Mutating an antibody against holo-[acyl-carrier-protein] synthase

Holo-[acyl-carrier-protein] synthase is the enzyme that transfers phosphopantetheine from coenzyme A to acyl carrier protein. The site considered here is mostly helical, with an adjoining strand, and mixes hydrophobic and charged side chains. The binder is an antibody Fv.

Target sequence: MPGPGKVSVGIDVVDLDRFEDLLKRHGERAKNRFFTPYERNYCEGWKGGEFACFAGKFAAKEAFLKALGTGLAYGIRWKDIEVRNDKRGTPYLELSGKASALLGGRKVAVSISHSKSTAVAVSMIFPSH

Starting antibody: VH: QVQLVQSGAEVKKPGASVKVSCKASGYTSRFKEDSWVRQAPGQGIEWMGWIFPYVDDTNYAQKVQGRVTMTTDRSTSTAYMDLRSLRSDDTAVYYCARFFYNISAISSGGPNIEVWGQGTTVTVSS VL: DVVMTQSPLSLPVTLGQPASISCRSSQSVLLNNYNNNLNWFQQRPGQSPRRLIYKVSNRASGVPDRFSGSGSGTDFTLKISRVEAEDVGFYYCMQEGRSSNTFGGGTKVEIK

Co-folded model of the target and the binder:
Amino acid sequence: MPGPGKVSVGIDVVDLDRFEDLLKRHGERAKNRFFTPYERNYCEGWKGGEFACFAGKFAAKEAFLKALGTGLAYGIRWKDIEVRNDKRGTPYLELSGKASALLGGRKVAVSISHSKSTAVAVSMIFPSH
Amino acid sequence: QVQLVQSGAEVKKPGASVKVSCKASGYTSRFKEDSWVRQAPGQGIEWMGWIFPYVDDTNYAQKVQGRVTMTTDRSTSTAYMDLRSLRSDDTAVYYCARFFYNISAISSGGPNIEVWGQGTTVTVSS
Amino acid sequence: DVVMTQSPLSLPVTLGQPASISCRSSQSVLLNNYNNNLNWFQQRPGQSPRRLIYKVSNRASGVPDRFSGSGSGTDFTLKISRVEAEDVGFYYCMQEGRSSNTFGGGTKVEIK
Repeated sequence: MPGPGKVSVGIDVVDLDRFEDLLKRHGERAKNRFFTPYERNYCEGWKGGEFACFAGKFAAKEAFLKALGTGLAYGIRWKDIEVRNDKRGTPYLELSGKASALLGGRKVAVSISHSKSTAVAVSMIFPSH
Repeated sequence: QVQLVQSGAEVKKPGASVKVSCKASGYTSRFKEDSWVRQAPGQGIEWMGWIFPYVDDTNYAQKVQGRVTMTTDRSTSTAYMDLRSLRSDDTAVYYCARFFYNISAISSGGPNIEVWGQGTTVTVSS
Repeated sequence: DVVMTQSPLSLPVTLGQPASISCRSSQSVLLNNYNNNLNWFQQRPGQSPRRLIYKVSNRASGVPDRFSGSGSGTDFTLKISRVEAEDVGFYYCMQEGRSSNTFGGGTKVEIK
């Protein structure tokens, strides 16, 4: 059971060129493994920034898994961690499957930023009240 | 230090099949691609195919399409190349190579890694 | 179905002198949907192949800086600025794409 007042934090940094190489080489199969249809539609609409968008969402999923303390384990799938965007473009997570089960009722936040060569994400998990 | 060790030499008759193994030691990564090439005696290098098992993605050279199957066993870090309906012109040294994607900018550090096996001689003769 | 044509097929060289190997592709290496890489491989006598150059001009890890690659479109070159005894062997260009990968026929480098 989660303890009161405990905040968990994860951070991840993704090399844009290396991630782009993987996605271009393995195409639809790689995109389908890592990303939901929603995430794909969102990033593929980023003219000139598709791979940076994907790298940011991948970094967000990794950051969440670090905050959760599990990594990609316990039956968690990449698609169980959906990175969505509100009307202003602010990212937030929607969890399903094993990721949701392990999160429990706790709240989660995420933030994503890019440089020319990297995508970085941070995720925080807040205790239940 | 990563090494790829391939299975030993094989002598086969036409019409048989051969399955070559390629096992990694010392290094594990979730994003890896296995490639196979071959080299007939006195000839250049011929690409046979690759497999990226993390997303079940494969690609085989047209010349061997329909006769080759590439698989992996992730629990043993072993790749396999199964070539069927062998012909005398399949006589060659078969090489595996493993390419490791390193997509993190921080956590693993360092560049992508590529390692080659020592080769497996397959002889097809009557 | 990209065909890679190398020249020369045999390249006798003098130690310490430069060497140059050409590779021509039947189709442009600059393709739309996939990473198409022009690579150079070395195979020393009795050894497995080794990637020297990827994406036309990038040296693979551990490759000496006397090796360089250049070119674009359909014409590519591998240069060895100062040939050493360990550079003896075969050199192959290779076009790498999603739907096909093809090697050139090879160039034998040997010391005069």

All structures, and all judgments of whether a mutation strengthens, weakens or preserves binding, are computed rather than measured. Residues are numbered sequentially along each chain. Each mutant is built on, and compared with, the best design so far, called the baseline.

At the start, heavy-chain F31 and I103 cover a hydrophobic patch formed by target F19, L22, F34 and F58. CDR-H2 lies along target H26, R29 and R33, while the CDR-H3 backbone pairs with the target strand at V13 and D15. Light-chain K55 and E96 form salt bridges with target D21 and R25, respectively.

Heavy-chain A105G, in CDR-H3, is predicted to be neutral. Removing the methyl group costs the packing against target V13, but the backbone hydrogen bond to V13 survives and another forms to target D12. Elsewhere, heavy-chain S104 gains a hydrogen bond to target E62, while heavy-chain F31 and I106 lose some packing. These shifts may cancel, and alanine stays.

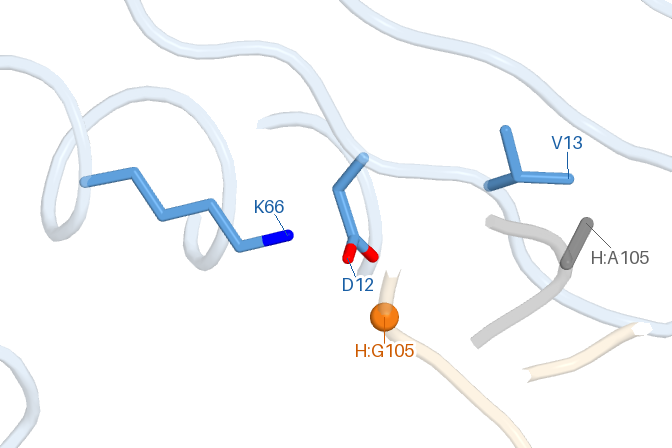
Heavy-chain A105G with target D12, V13 and K66, showing the old residue in gray, the new one in orange and the target in blue. The close-ups each come from a single predicted structure, whose polar contacts are dashed; the text follows the consensus of the predictions, so the two can differ.

Heavy-chain F52Y, in CDR-H2, is expected to hurt greatly and is discarded. The phenylalanine rests against target H26, whereas the mutant cannot be placed reliably on the target. Tyrosine adds only a hydroxyl, so the site may lack room or a hydrogen-bonding partner for it.

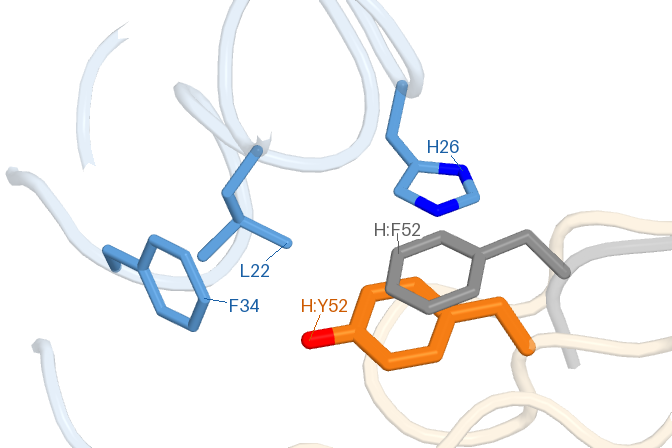
Heavy-chain F52Y with target L22, H26 and F34.

Heavy-chain A105S is computed to make little difference, leaving the baseline unchanged. Alanine packs against target V13 and bonds to its backbone, while serine only grazes target D12 and V13. The contacts do not explain why this loss costs so little.

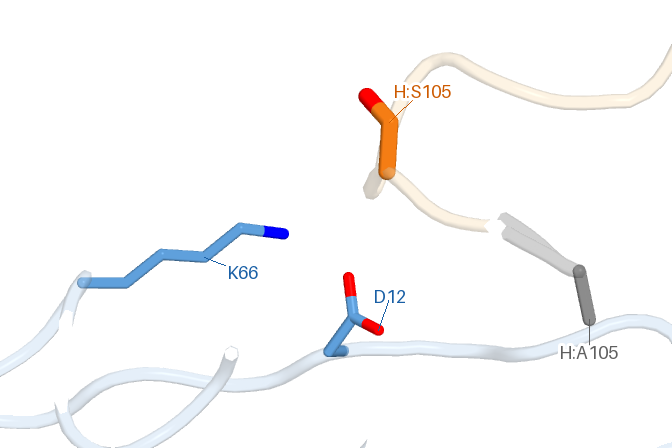
Heavy-chain A105S with target D12 and K66.

The mutant heavy-chain E33L + heavy-chain I103Y + light-chain K55R is predicted to bind far more weakly and is dropped. In the baseline, the glutamate pairs with target R25, the isoleucine sits against target R18, F19, L22 and F58, and the lysine pairs with target D21. The mutations remove a negative charge, enlarge a packed side chain and reshape a positive one. No dependable model results, and this mutant alone cannot assign the blame.

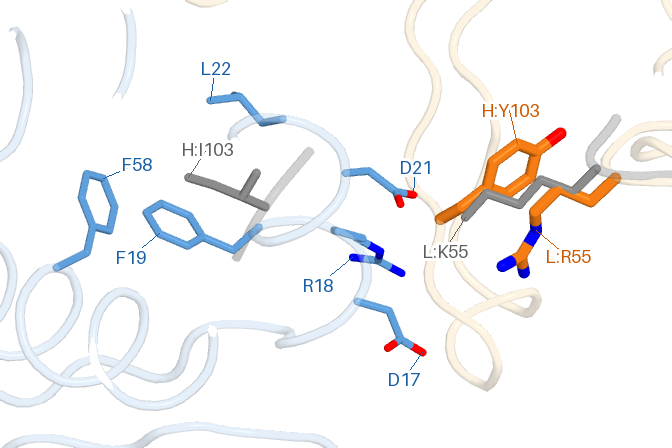
Heavy-chain I103Y and light-chain K55R with target D17, R18, F19, D21, L22 and F58.

On its own, heavy-chain E33L is computed to be strongly unfavorable and is also rejected. This CDR-H1 glutamate makes a salt bridge to target R25 and a hydrogen bond to target H26. A leucine side chain can make neither, which plausibly explains why no convincing complex emerges. E33L could thus account for the preceding result, leaving the other two mutations unjudged.

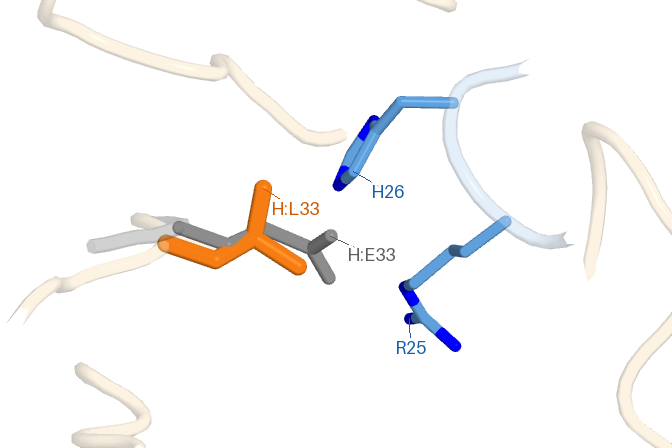
Heavy-chain E33L with target R25 and H26.

Light-chain N35K, in CDR-L1, is expected to help and enters the baseline. The asparagine only brushes target D21, K24 and R25, and the lysine makes no consistent contact, so direct contacts do not explain the gain. Longer-range attraction to the acidic target residues D17, E20 and D21 is one possibility.

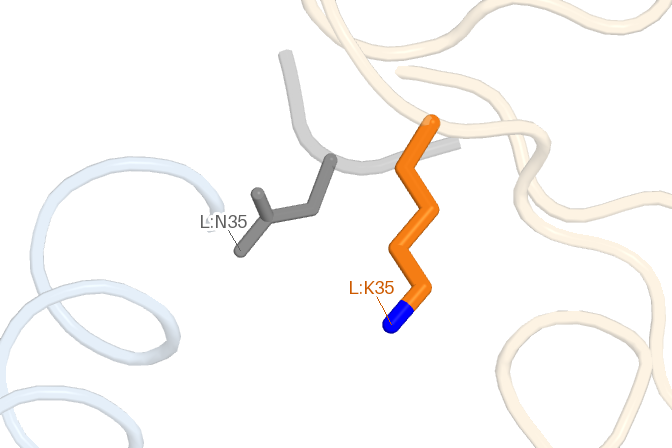
Light-chain N35K, with no target residue close enough to draw.

Heavy-chain D57N, in CDR-H2, is predicted to be neutral and is not adopted. Asparagine loses aspartate's salt bridge to target R29 but still packs against it and hydrogen-bonds to target H26. Shape and hydrogen bonding seem to matter more here than charge.

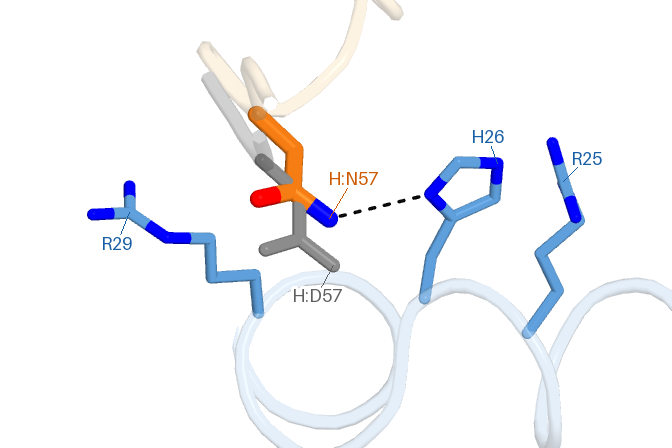
Heavy-chain D57N with target R25, H26 and R29.

Light-chain N32S, in CDR-L1, is level with the baseline by the score and is set aside. Asparagine just reaches target K24, and the shorter serine has no lasting contact, so there was apparently little to lose.

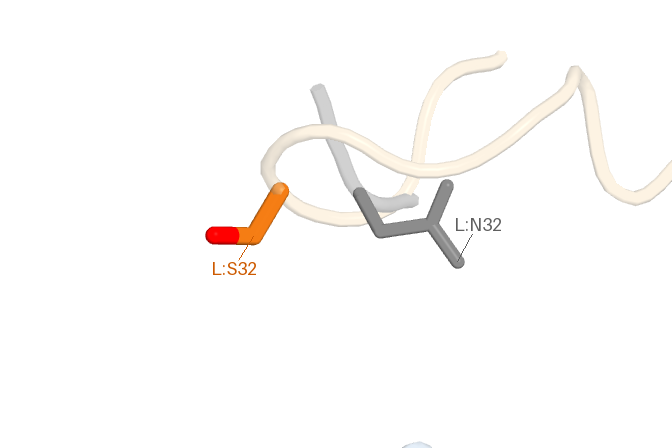
Light-chain N32S, with no target residue close enough to draw.

Heavy-chain V55N + heavy-chain Y101I + light-chain K55S is predicted to be highly deleterious and is discarded. In the baseline, the valine lies against target R29 and R33, the tyrosine packs against target L22 and hydrogen-bonds to H26, and the lysine pairs with target D21. The mutant has no trustworthy bound structure. Losing nonpolar surface, an aromatic ring or a salt bridge could each contribute.

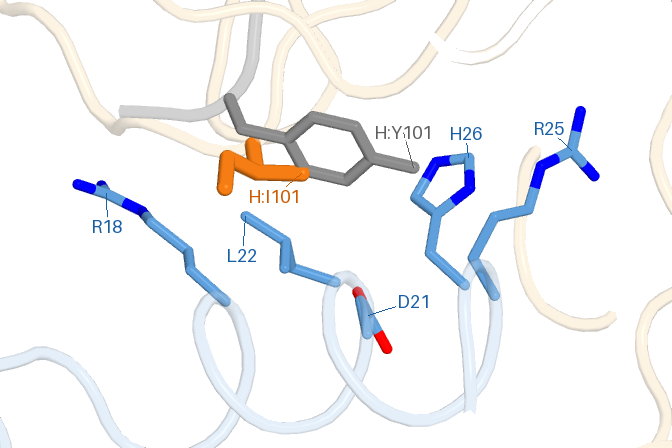
Heavy-chain Y101I with target R18, D21, L22, R25 and H26.

Heavy-chain D56N + heavy-chain Y101N + light-chain N101W is far inferior by the score, so the baseline stands. Originally the aspartate has a backbone hydrogen bond with target R29, the tyrosine engages target L22 and H26, and the light-chain asparagine skims target R25. The new contacts cannot be modelled with confidence. Both mutants that replace heavy-chain Y101 fare badly, suggesting that this CDR-H3 ring matters, but neither isolates it, and the bulky tryptophan could also interfere.

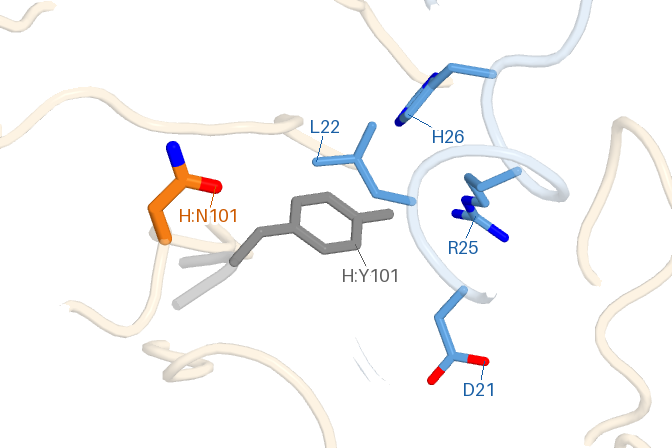
Heavy-chain Y101N with target D21, L22, R25 and H26.

With light-chain S99R, in CDR-L3, the antibody is predicted to bind more tightly and becomes the baseline. Serine has no stable contact, whereas arginine hydrogen-bonds to the backbone of target R25. Its reach probably helps, and a backbone partner would explain how one arginine can engage another. The heavy chain also shifts: its F52 gains packing with target L22, its Y101 with target D21, and its V55 a backbone hydrogen bond with target R29, while its Y54 loses packing with target R33.

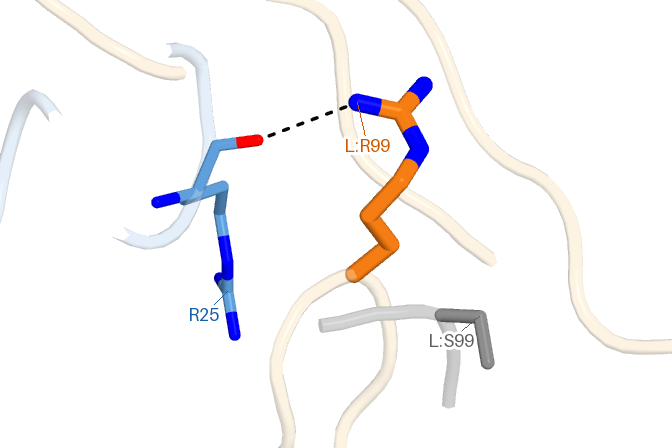
Light-chain S99R with target R25.

Heavy-chain A105L is expected neither to help nor to hurt and is not kept. Leucine preserves the backbone bond to target V13 and adds packing against V13 and D15, while heavy-chain I106 reaches target I11 and D12. Glycine, serine and leucine all perform about like alanine, so this side chain appears to matter little, even when it adds contacts.

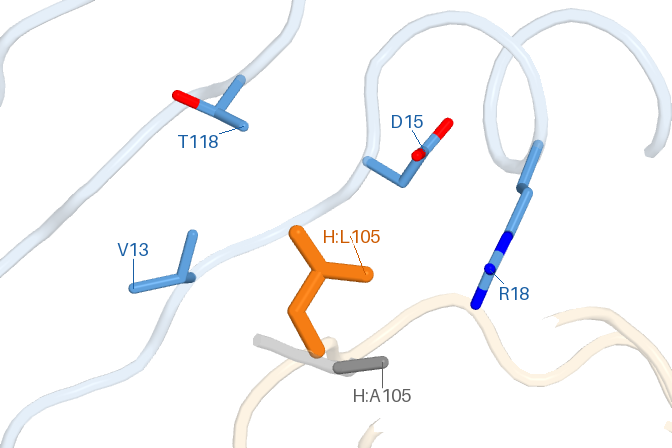
Heavy-chain A105L with target V13, D15, R18 and T118.

Heavy-chain F52L is computed to be very unfavorable, and phenylalanine remains. The ring now lies against both target L22 and H26, while the leucine mutant gives no reliable arrangement. Since tyrosine also fares badly, the position seems to need a flat aromatic ring without a polar tip.

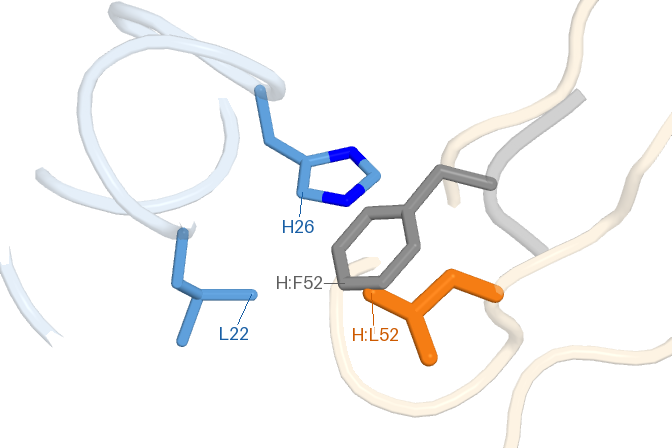
Heavy-chain F52L with target L22 and H26.

Heavy-chain S107D, in CDR-H3, is predicted to be neutral and is left out. Serine lightly touches target R18, but aspartate forms no persistent contact despite its complementary charge. Heavy-chain S104 and I106 gain packing while heavy-chain R30 loses it with target W78, apparently without net benefit.

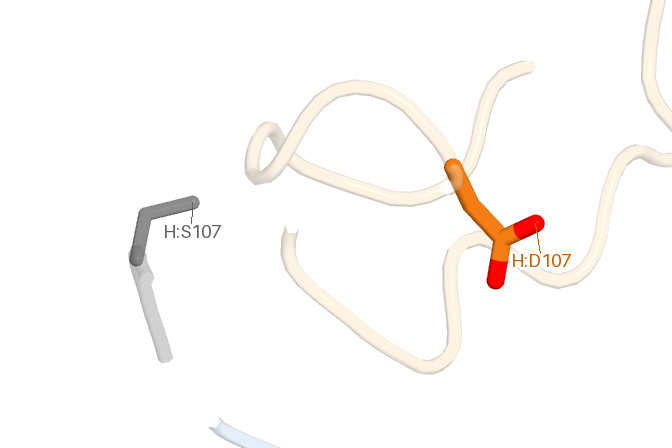
Heavy-chain S107D, with no target residue close enough to draw.

Light-chain R98Y, in CDR-L3, is expected to hurt and is rejected. Both side chains only graze target K24 and R25, so their own contacts explain little. Light-chain N101 loses a hydrogen bond to target R25, suggesting an indirect effect through the loop.

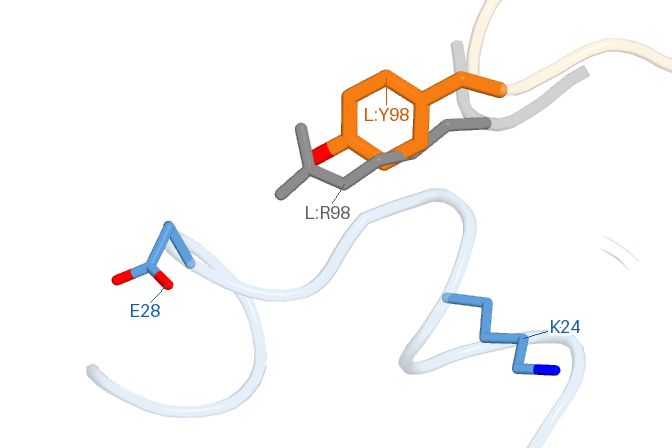
Light-chain R98Y with target K24 and E28.

Heavy-chain I106L + light-chain N32S + light-chain N37Y is predicted to be beneficial, and all three mutations are kept. None of the old residues holds a steady contact in the baseline. Now the leucine packs against target V13, the serine hydrogen-bonds to target K24, and the tyrosine hydrogen-bonds to target D21 while packing against D21 and K24. Light-chain L31 and N33 also engage target K24 and E20, respectively, although heavy-chain R30 loses its packing with target W78. Broader CDR-L1 contact may explain the gain, with tyrosine offering both a ring and a hydroxyl. N32S was neutral alone on an earlier baseline, and no single mutation can be credited.

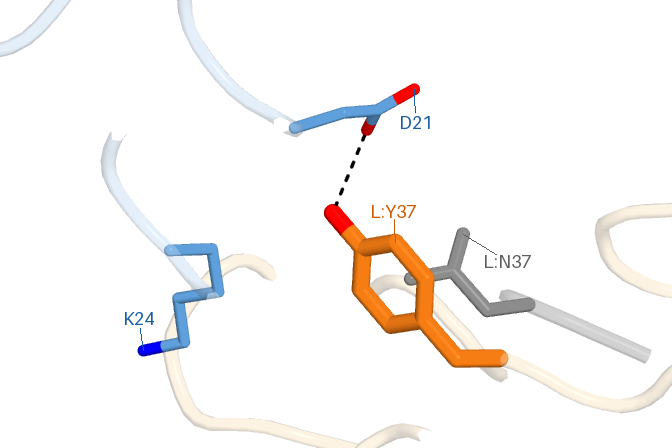
Light-chain N37Y with target D21 and K24.

This mutant is the best design overall and is predicted to bind far more tightly than the start. It carries heavy-chain I106L and light-chain N32S + N35K + N37Y + S99R.

Final antibody: VH: QVQLVQSGAEVKKPGASVKVSCKASGYTSRFKEDSWVRQAPGQGIEWMGWIFPYVDDTNYAQKVQGRVTMTTDRSTSTAYMDLRSLRSDDTAVYYCARFFYNISALSSGGPNIEVWGQGTTVTVSS VL: DVVMTQSPLSLPVTLGQPASISCRSSQSVLLSNYKNYLNWFQQRPGQSPRRLIYKVSNRASGVPDRFSGSGSGTDFTLKISRVEAEDVGFYYCMQEGRRSNTFGGGTKVEIK

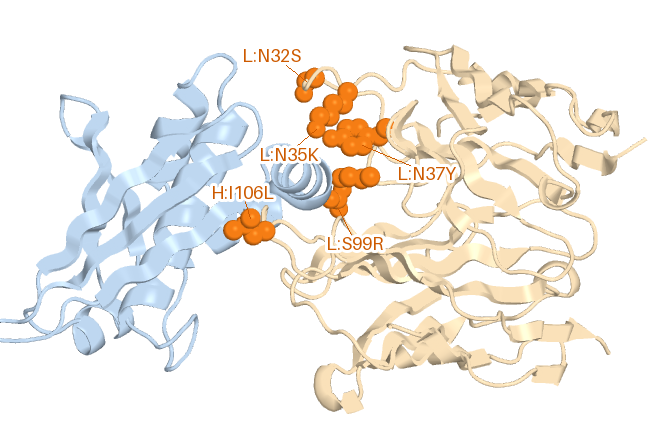
The final complex, with the target in pale blue, the antibody in pale orange and the side chains that differ from the start as orange spheres.

The predictions favor preserving the heavy-chain center of the interface. The clearest evidence supports heavy-chain glutamate 33 facing target R25 and H26, and phenylalanine 52 against target L22 and H26. Hydrophobic heavy-chain F31 and I103, aromatic heavy-chain Y101 and positive light-chain K55 also look worth keeping, though that rests on contacts or combined mutants. Heavy-chain positions 57, 105 and 107 tolerate the replacements tried without gaining from them.

Around that center, the predictions favor a light chain that engages the target helix from D17 to R25. That means lysine at light-chain 35, which in the final model forms salt bridges with target D17, E20 and D21, and arginine at light-chain 99 to reach the target backbone. Light-chain S32 and Y37 and heavy-chain L106 are favored as a set. The changes to avoid are trading the charge of heavy-chain E33 for a hydrophobic side chain, removing or hydroxylating the ring of heavy-chain F52, and replacing light-chain R98 with tyrosine.